The starting design is a nanobody modelled against a thermonuclease family protein from Paracoccaceae. Every structure and outcome here is a prediction, not a lab measurement.

Target: MARAEEAPILEARVSKVLDGDTFTLSGESRRIRVWGLDAPEWNHQGGSTATSALRNLISGKHLHCAVLDADRYGRLVAQCLLPNGRDIAAEMIRSGTATEYCRYSGGYYGTC

Starting nanobody: EVQLVESGGGLVQAGGSLRLSCVASGIDIDRFSIAWYRQPPGNERDWVATIIRSTTVYADSVKGRFTVSRDNAKNTLYLQMNSLEPEDTATYYCWDSYKDIWGQGTLVTVSS

Co-folded model of the target and the binder:
Amino acid sequence: MARAEEAPILEARVSKVLDGDTFTLSGESRRIRVWGLDAPEWNHQGGSTATSALRNLISGKHLHCAVLDADRYGRLVAQCLLPNGRDIAAEMIRSGTATEYCRYSGGYYGTC
Amino acid sequence: EVQLVESGGGLVQAGGSLRLSCVASGIDIDRFSIAWYRQPPGNERDWVATIIRSTTVYADSVKGRFTVSRDNAKNTLYLQMNSLEPEDTATYYCWDSYKDIWGQGTLVTVSS
């Protein structure tokens, strides 16, 4: 079995929530894309609800983000934990404001 | 049905070490995030550490003293606690992010 390399951890405060699956961290110029989460775009049906839900969940909070990839738009694709250790994507999926991105997550959050 | 069973708690003197185990059933620990929490007597549960794939994120209070590891063949997560201090006294729980399931807990008492 090949071992996955250890993912870099970004540890910083949320500076801006851009939409239901994308935000920024203080000191990081690249946007953060929430791994495994599929939220409507801000300008599509459900987008403002998903954006508001993510903002309520993470705005102003100090996060730990394990960077798993970078996408073709230069975003860091990451799994991020709230200060209480709970996974951001899991919380958004459980609340019903976003869905699991099953092709990418492979069923990681149990909703595929 | 996901079940998590912690063990390995007990009485240890300050400066000592202890290894806790969390045996999982109904879930593969190598595919999902599992975390350690602790609840000091009379206090709320505090986050200790979360393993995300191959990377462990630690609370500041335990960095450098606690190490998480796993044994996939036994479907078991471990918490190695070194340089224990009385403030580490707590009931330690493992927690599964996938189904939001808690174990029963194992008590660790660190005497001075």
């Amino acid at each position: 079995m090949a071992r996955a390399e250890e993912a870099p951890i970004l540890e910083a405060r949320v500076s801006k929530v851009l939409d239901g699956d994308t935000f920024t961290l203080s000191g990081e110029s690249r946007r953060i894309r929430v791994w495994g989460l599929d939220a409507p775009e801000w300008n599509h049906q459900g987008g403002s609800t998903a954006t508001s839900a993510l903002r309520n969940l993470i705005s102003g909070k100090h996060l730990h983000c394990a960077v798993l990839d970078a996408d073709r738009y230069g975003r860091l694709v990451a799994q991020c934990l709230l200060p209480n250790g709970r996974d951001i994507a899991a919380e958004m999926i459980r609340s019903g404001t976003a869905t699991e991105y099953c092709r990418y997550s492979g069923g990681y959050y149990g909703t595929c | 049905e996901v079940q998590l069973v912690e063990s390995g708690g007990g009485l240890v003197q300050a400066g000592g070490s202890l290894r806790l185990s969390c045996v999982a059933s109904g879930i593969d620990i190598d595919r999902f995030s599992i975390a350690w929490y602790r609840q000091p007597p009379g206090n709320e549960r505090d986050w200790v550490a979360t393993i995300i794939r191959s990377t462990t994120v630690y609370a500041d209070s335990v960095k450098g003293r606690f190490t998480v590891s796993r044994d996939n063949a036994k479907n078991t997560l471990y918490l190695q606690m070194n340089s224990l201090e009385p403030e580490d006294t707590a009931t330690y729980y493992c927690w599964d992010s996938y189904k939001d399931i808690w174990g029963q807990g194992t008590l660790v008492t660190v005497s001075s």

Numbering is sequential along each chain, not an antibody scheme. The nanobody's CDR2 and framework W47 lie across target strands bearing I9, H64, A66 and L81. CDR1 meets target Y108, while CDR3 reaches target R86 and Y109. Each round alters the template, the best design so far.

## Round 1: Y98R

Predicted binding is stronger with Y98R. In CDR3, the tyrosine rested against target Y109 and G110; arginine keeps only Y109. Binder R53 and S54 also lose hydrogen bonds, so the contacts don't explain the gain. R98 joins the template.

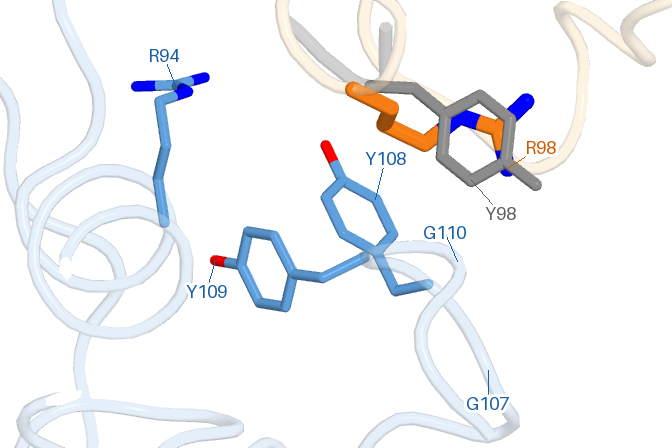
Y98R near target Y109 and G110, with the old side chain gray, the new one orange and target residues blue. These views use one predicted model apiece and draw its polar contacts as dashes; the text counts only contacts that most of the models share.

## Round 2: F32V/S54F/V57S

F32V/S54F/V57S underperforms badly in silico, with no reliable pose. CDR1's F32 had leaned on target Y108, while in CDR2, S54 grazed the target's N-terminal stretch and V57 covered target H64 and L81. Losing nonpolar surface at 32 and 57 may hurt, though no swap is isolated.

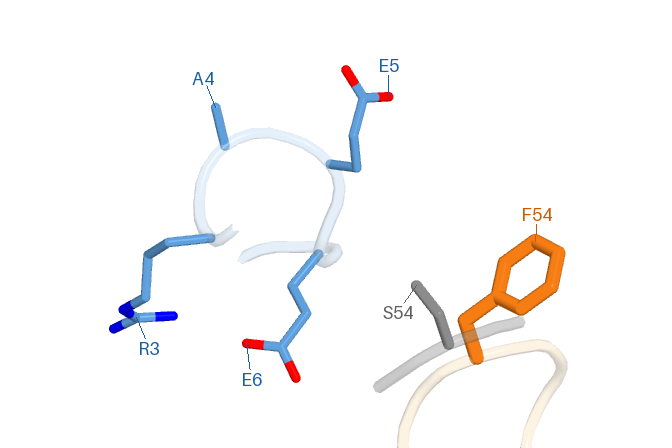
S54F beside target A4, E5 and E6.

## Round 3: S33T

S33T weakens predicted binding. Threonine keeps this CDR1 serine's hydrogen bonds to target Y108 and adds one to target Q79. The contacts leave the decline unexplained, and the template stands.

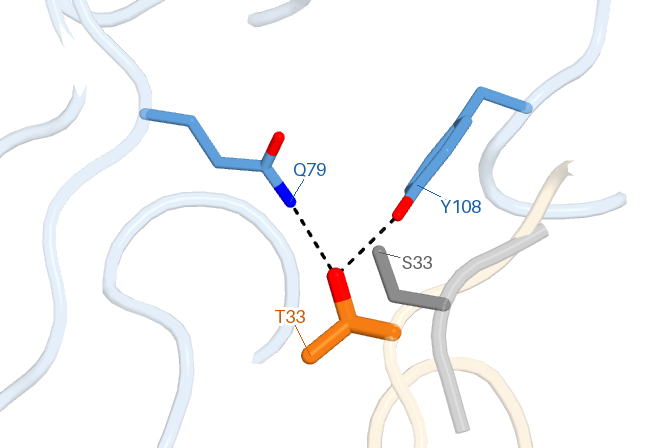
S33T with target Q79 and Y108.

## Round 4: S33T/S54R/V57L

S33T/S54R/V57L outperforms the template in silico. T33 gives up a backbone hydrogen bond to target Y108 but now packs against it, and R54 settles against target E5. L57 extends valine's reach from target H64 and L81 to I9 and C65, plausibly filling a largely nonpolar patch better.

Since S33T alone did worse, the gain probably comes from the other swaps or the combination. All three carry forward.

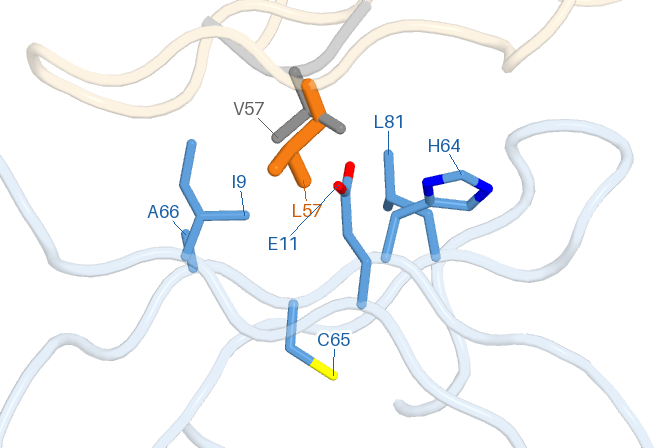
V57L among target I9, H64, C65 and L81.

## Round 5: I29V/F32V/S97L

I29V/F32V/S97L leaves predicted binding about level. In CDR1, position 29 stays off the target and 32 loses a marginal touch on target Y108. CDR3's L97 reaches target Y109, where serine had no lasting contact, without net benefit. The template is kept.

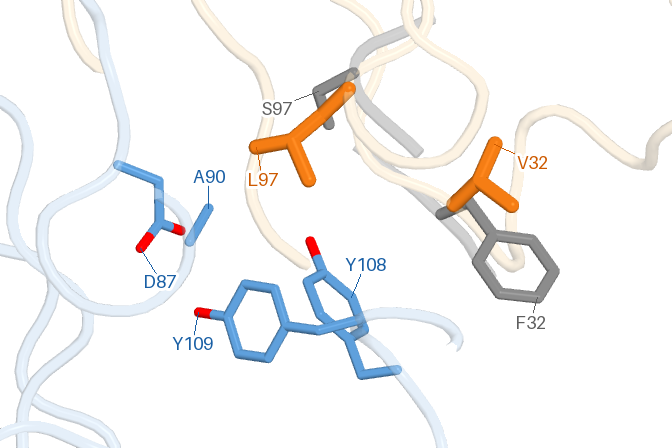
S97L and F32V near target Y108 and Y109.

## Round 6: D30E/R31K/S97L

The modelled result is much the same with D30E/R31K/S97L. Both CDR1 swaps preserve charge at the interface's fringe. L97 now meets target D87 and Y109, and binder Y37 gains a hydrogen bond to target G85's backbone, but these additions don't displace the template.

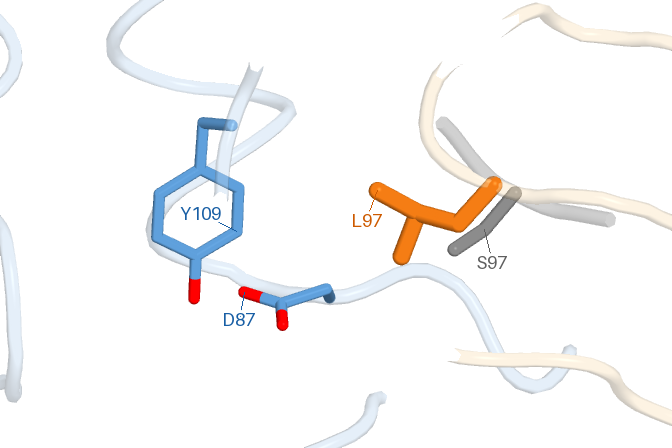
S97L beside target D87 and Y109.

## Round 7: R31K

Alone, R31K makes no real difference to predicted binding. Either side chain only brushes target Y108, which likely explains the indifference.

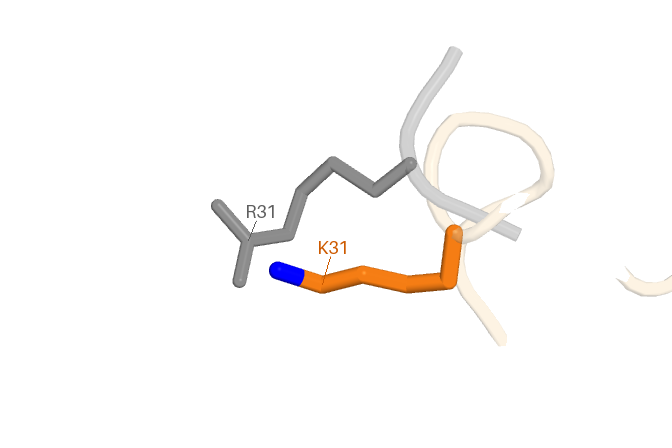
R31K, with no target residue close enough to draw.

## Round 8: T33W/R53D/Y58R

Predicted binding is weaker with T33W/R53D/Y58R. W33 still hydrogen-bonds to target Y108 and spreads onto A90 and Y109. In CDR2, D53 drops arginine's contact with target L68, and position 58 stays peripheral. Bulk at 33 or the altered charges could be responsible.

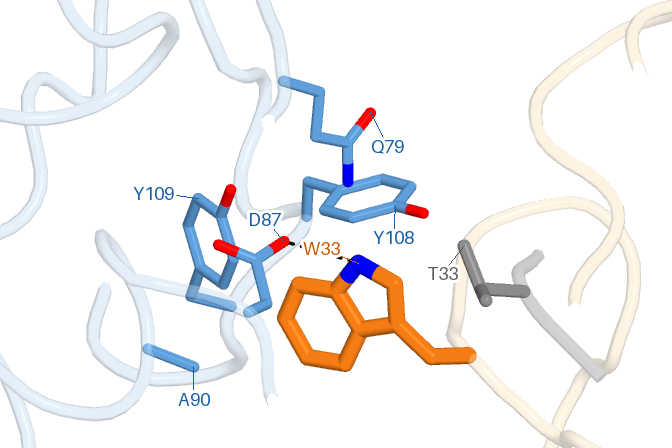
T33W among target A90, Y108 and Y109.

## Round 9: R53F/L57M/W95D

R53F/L57M/W95D falls far below the template in silico. F53 adds target W35, Q79 and Y108 to its L68 contact, while M57 trades target I9 for A66. In CDR3, D95 replaces tryptophan's packing against target R86 with a salt bridge.

An exposed ion pair may be poor compensation for a broad aromatic face. Binder D60 also approaches the like-charged target E11, so the blame is uncertain.

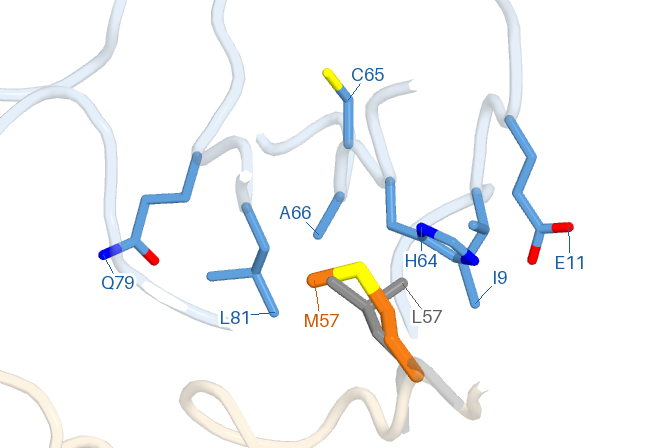
L57M near target I9, H64, A66 and L81.

## Round 10: I34M

I34M makes predicted binding much weaker. Neither residue at this CDR1 position holds a contact with the target. Position 34 usually points into a nanobody's core, so methionine may shift the binding face: binder L57 loses target C65, while binder I52 gains target L81.

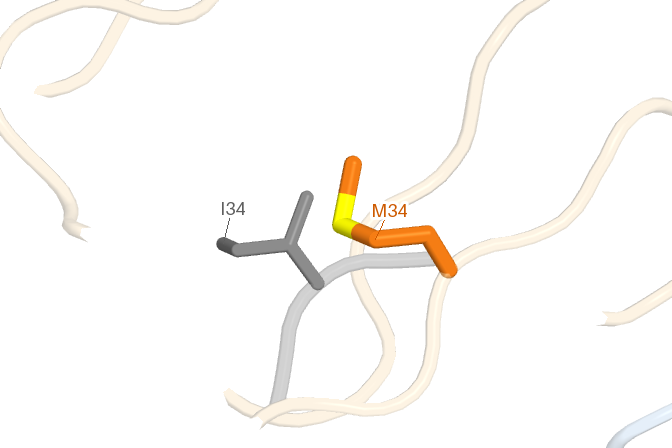
I34M, with no target residue near enough to show.

## Round 11: R31P/L57G/R98N

With R31P/L57G/R98N, the design underperforms severely in silico and finds no dependable pose. R31 and R98 only skimmed the target, whereas glycine removes the leucine that covered target I9, H64, C65 and L81. That is the likeliest cause, though proline could also distort CDR1.

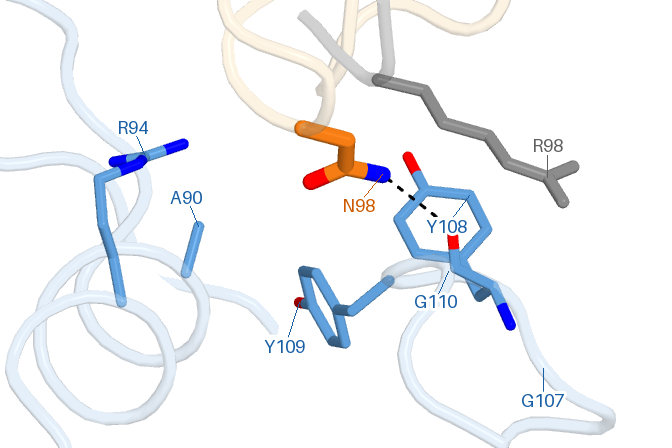
R98N near target G107, Y108 and G110.

## Round 12: T55I

Predicted binding holds steady with T55I. This CDR2 threonine hydrogen-bonded to target A7's backbone and touched I9. Isoleucine forfeits the bond, keeps I9 and adds target A66, apparently an even exchange. T55 stays.

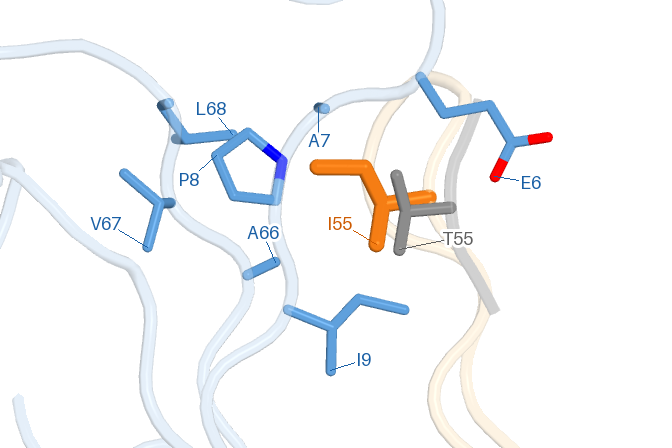
T55I beside target A7, I9 and A66.

## Round 13: R53G

R53G roughly matches the template in silico. Removing the side chain ends its contact with target L68, suggesting that contact contributes little. The template keeps arginine.

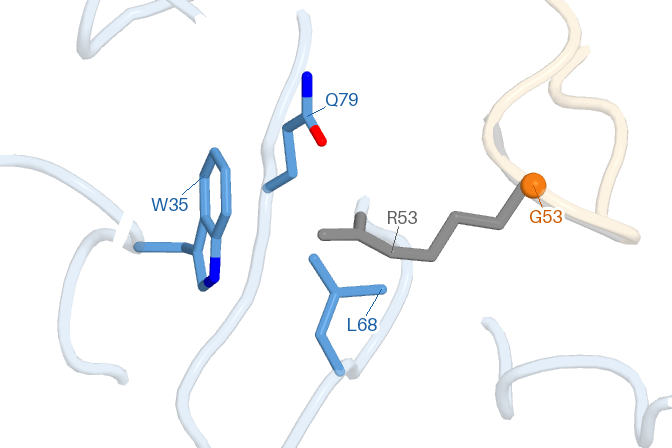
R53G near target W35, L68 and Q79.

## Round 14: T33D/T55Y/L57H

T33D/T55Y/L57H sharply weakens predicted binding. D33 keeps a hydrogen bond to target Y108 but sits near the negative charge of target D87. Y55 loses the backbone bond and lies on target A7, A66 and L68, while both it and the more polar H57 miss target I9. Repulsion and poorer fit may each contribute.

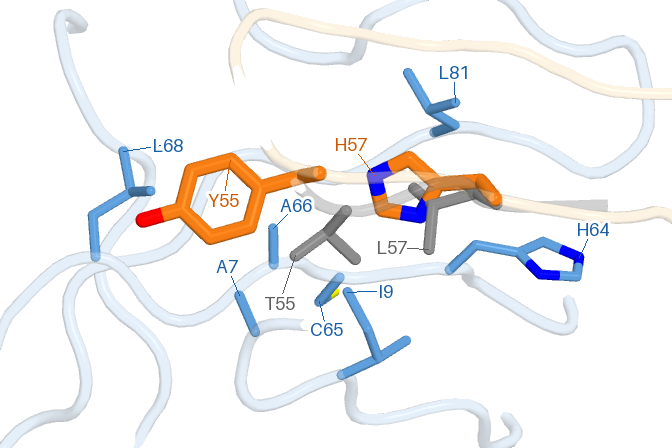
L57H and T55Y around target A7, I9, H64 and A66.

## Round 15: I52A

I52A has little effect on predicted binding. Isoleucine in CDR2 pressed on target A66 and Q79, which alanine scarcely reaches. Neighbouring binder R53 picks up target W35, Q79 and Y108, perhaps offsetting this and smaller shifts at 55 and 57. The template is unchanged.

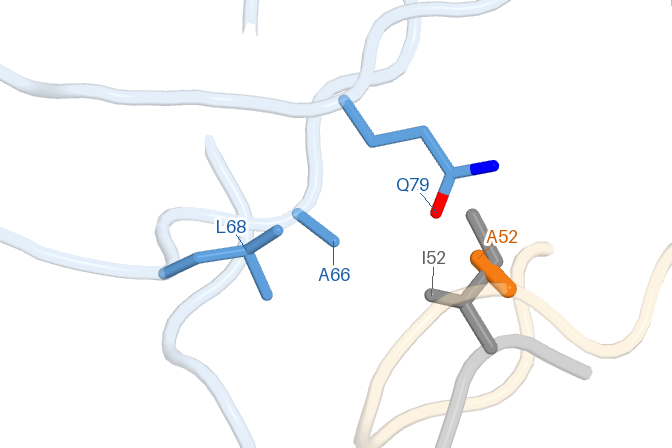
I52A beside target A66 and Q79.

## Round 16: L57E

Predicted binding is far weaker with L57E, and no convincing pose remains. Glutamate puts a charge where leucine covered target I9, H64, C65 and L81. Burying it there is probably costly, especially with target E11 nearby.

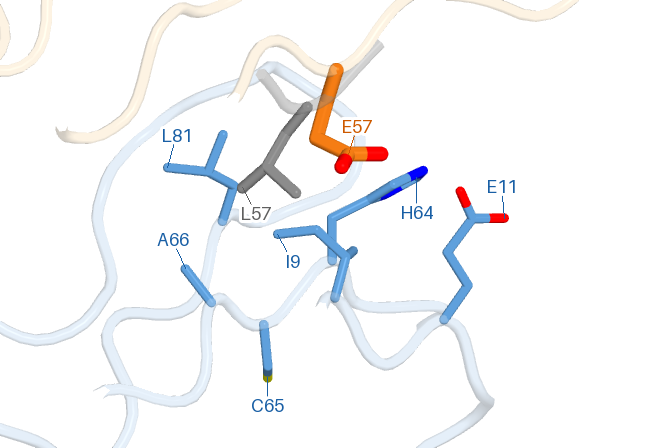
L57E among target I9, E11, H64 and L81.

## Round 17: T55L

T55L underperforms by a wide margin in silico. Leucine touches target A7 and A66 but loses both the backbone hydrogen bond and target I9. Binder I52 and L57 also shed contacts. Since isoleucine was tolerated, shape may matter: it and threonine both branch next to the backbone, and both reach I9.

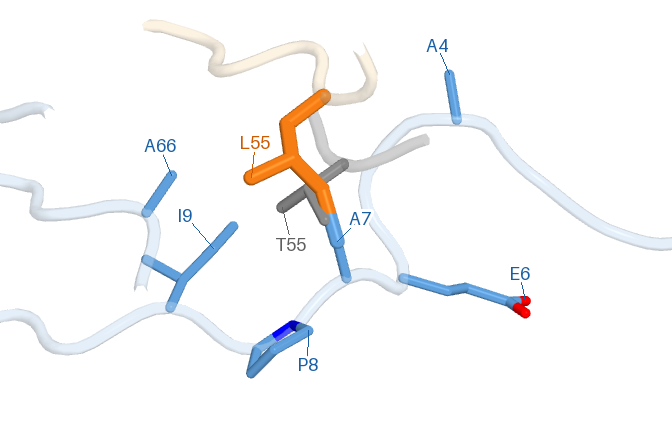
T55L near target A7, I9 and A66.

## Round 18: T33A/R54S/L57V

T33A/R54S/L57V gives much weaker predicted binding. A33 holds target Y108 only by a backbone hydrogen bond, S54 bonds to target E5's backbone instead of packing against it, and V57 withdraws from target I9 and C65. This largely reverses round 4, supporting that set of swaps without singling one out.

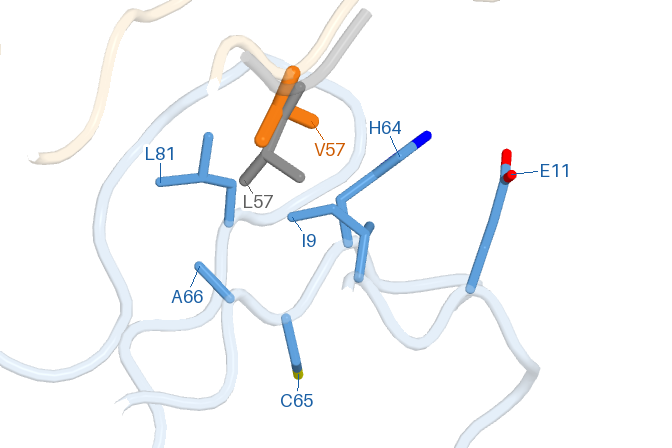
L57V with target I9, H64, C65 and L81.

## What the target wants

The best design is the round 4 template, carrying S33T/S54R/V57L/Y98R. It far outperforms the start in silico, with a confidently modelled interface.

Final nanobody: EVQLVESGGGLVQAGGSLRLSCVASGIDIDRFTIAWYRQPPGNERDWVATIIRRTTLYADSVKGRFTVSRDNAKNTLYLQMNSLEPEDTATYYCWDSRKDIWGQGTLVTVSS

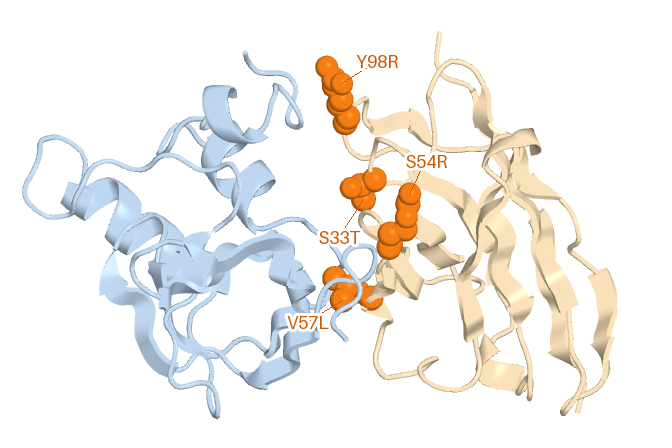
The final complex, with the target pale blue, the binder pale orange and side chains that differ from the start as orange spheres.

The predictions favor nonpolar coverage of the target's strands, especially leucine at binder 57 over target I9, H64, C65 and L81. Every design replacing it did far worse, though only glutamate was tested alone. At binder 55, they favor threonine or isoleucine against target I9.

On the target's loops, the favored design has a small hydroxyl-bearing residue at binder 33 for Y108, arginine at 54 against E5 and tryptophan at 95 on R86, though their individual benefits are unproven. Arginine beats tyrosine at 98 for unclear reasons. The binder's framework, never varied, supplies W47 over target H64 and L81, Y37 bonding to target N84, and K63 pairing with target E11.

Binder positions 31, 52 and 53 tolerate some change. The predictions argue against glutamate at 57, leucine at 55, methionine at 34 and, less certainly, an acid near target D87. Extra contacts alone are a poor guide to a better design.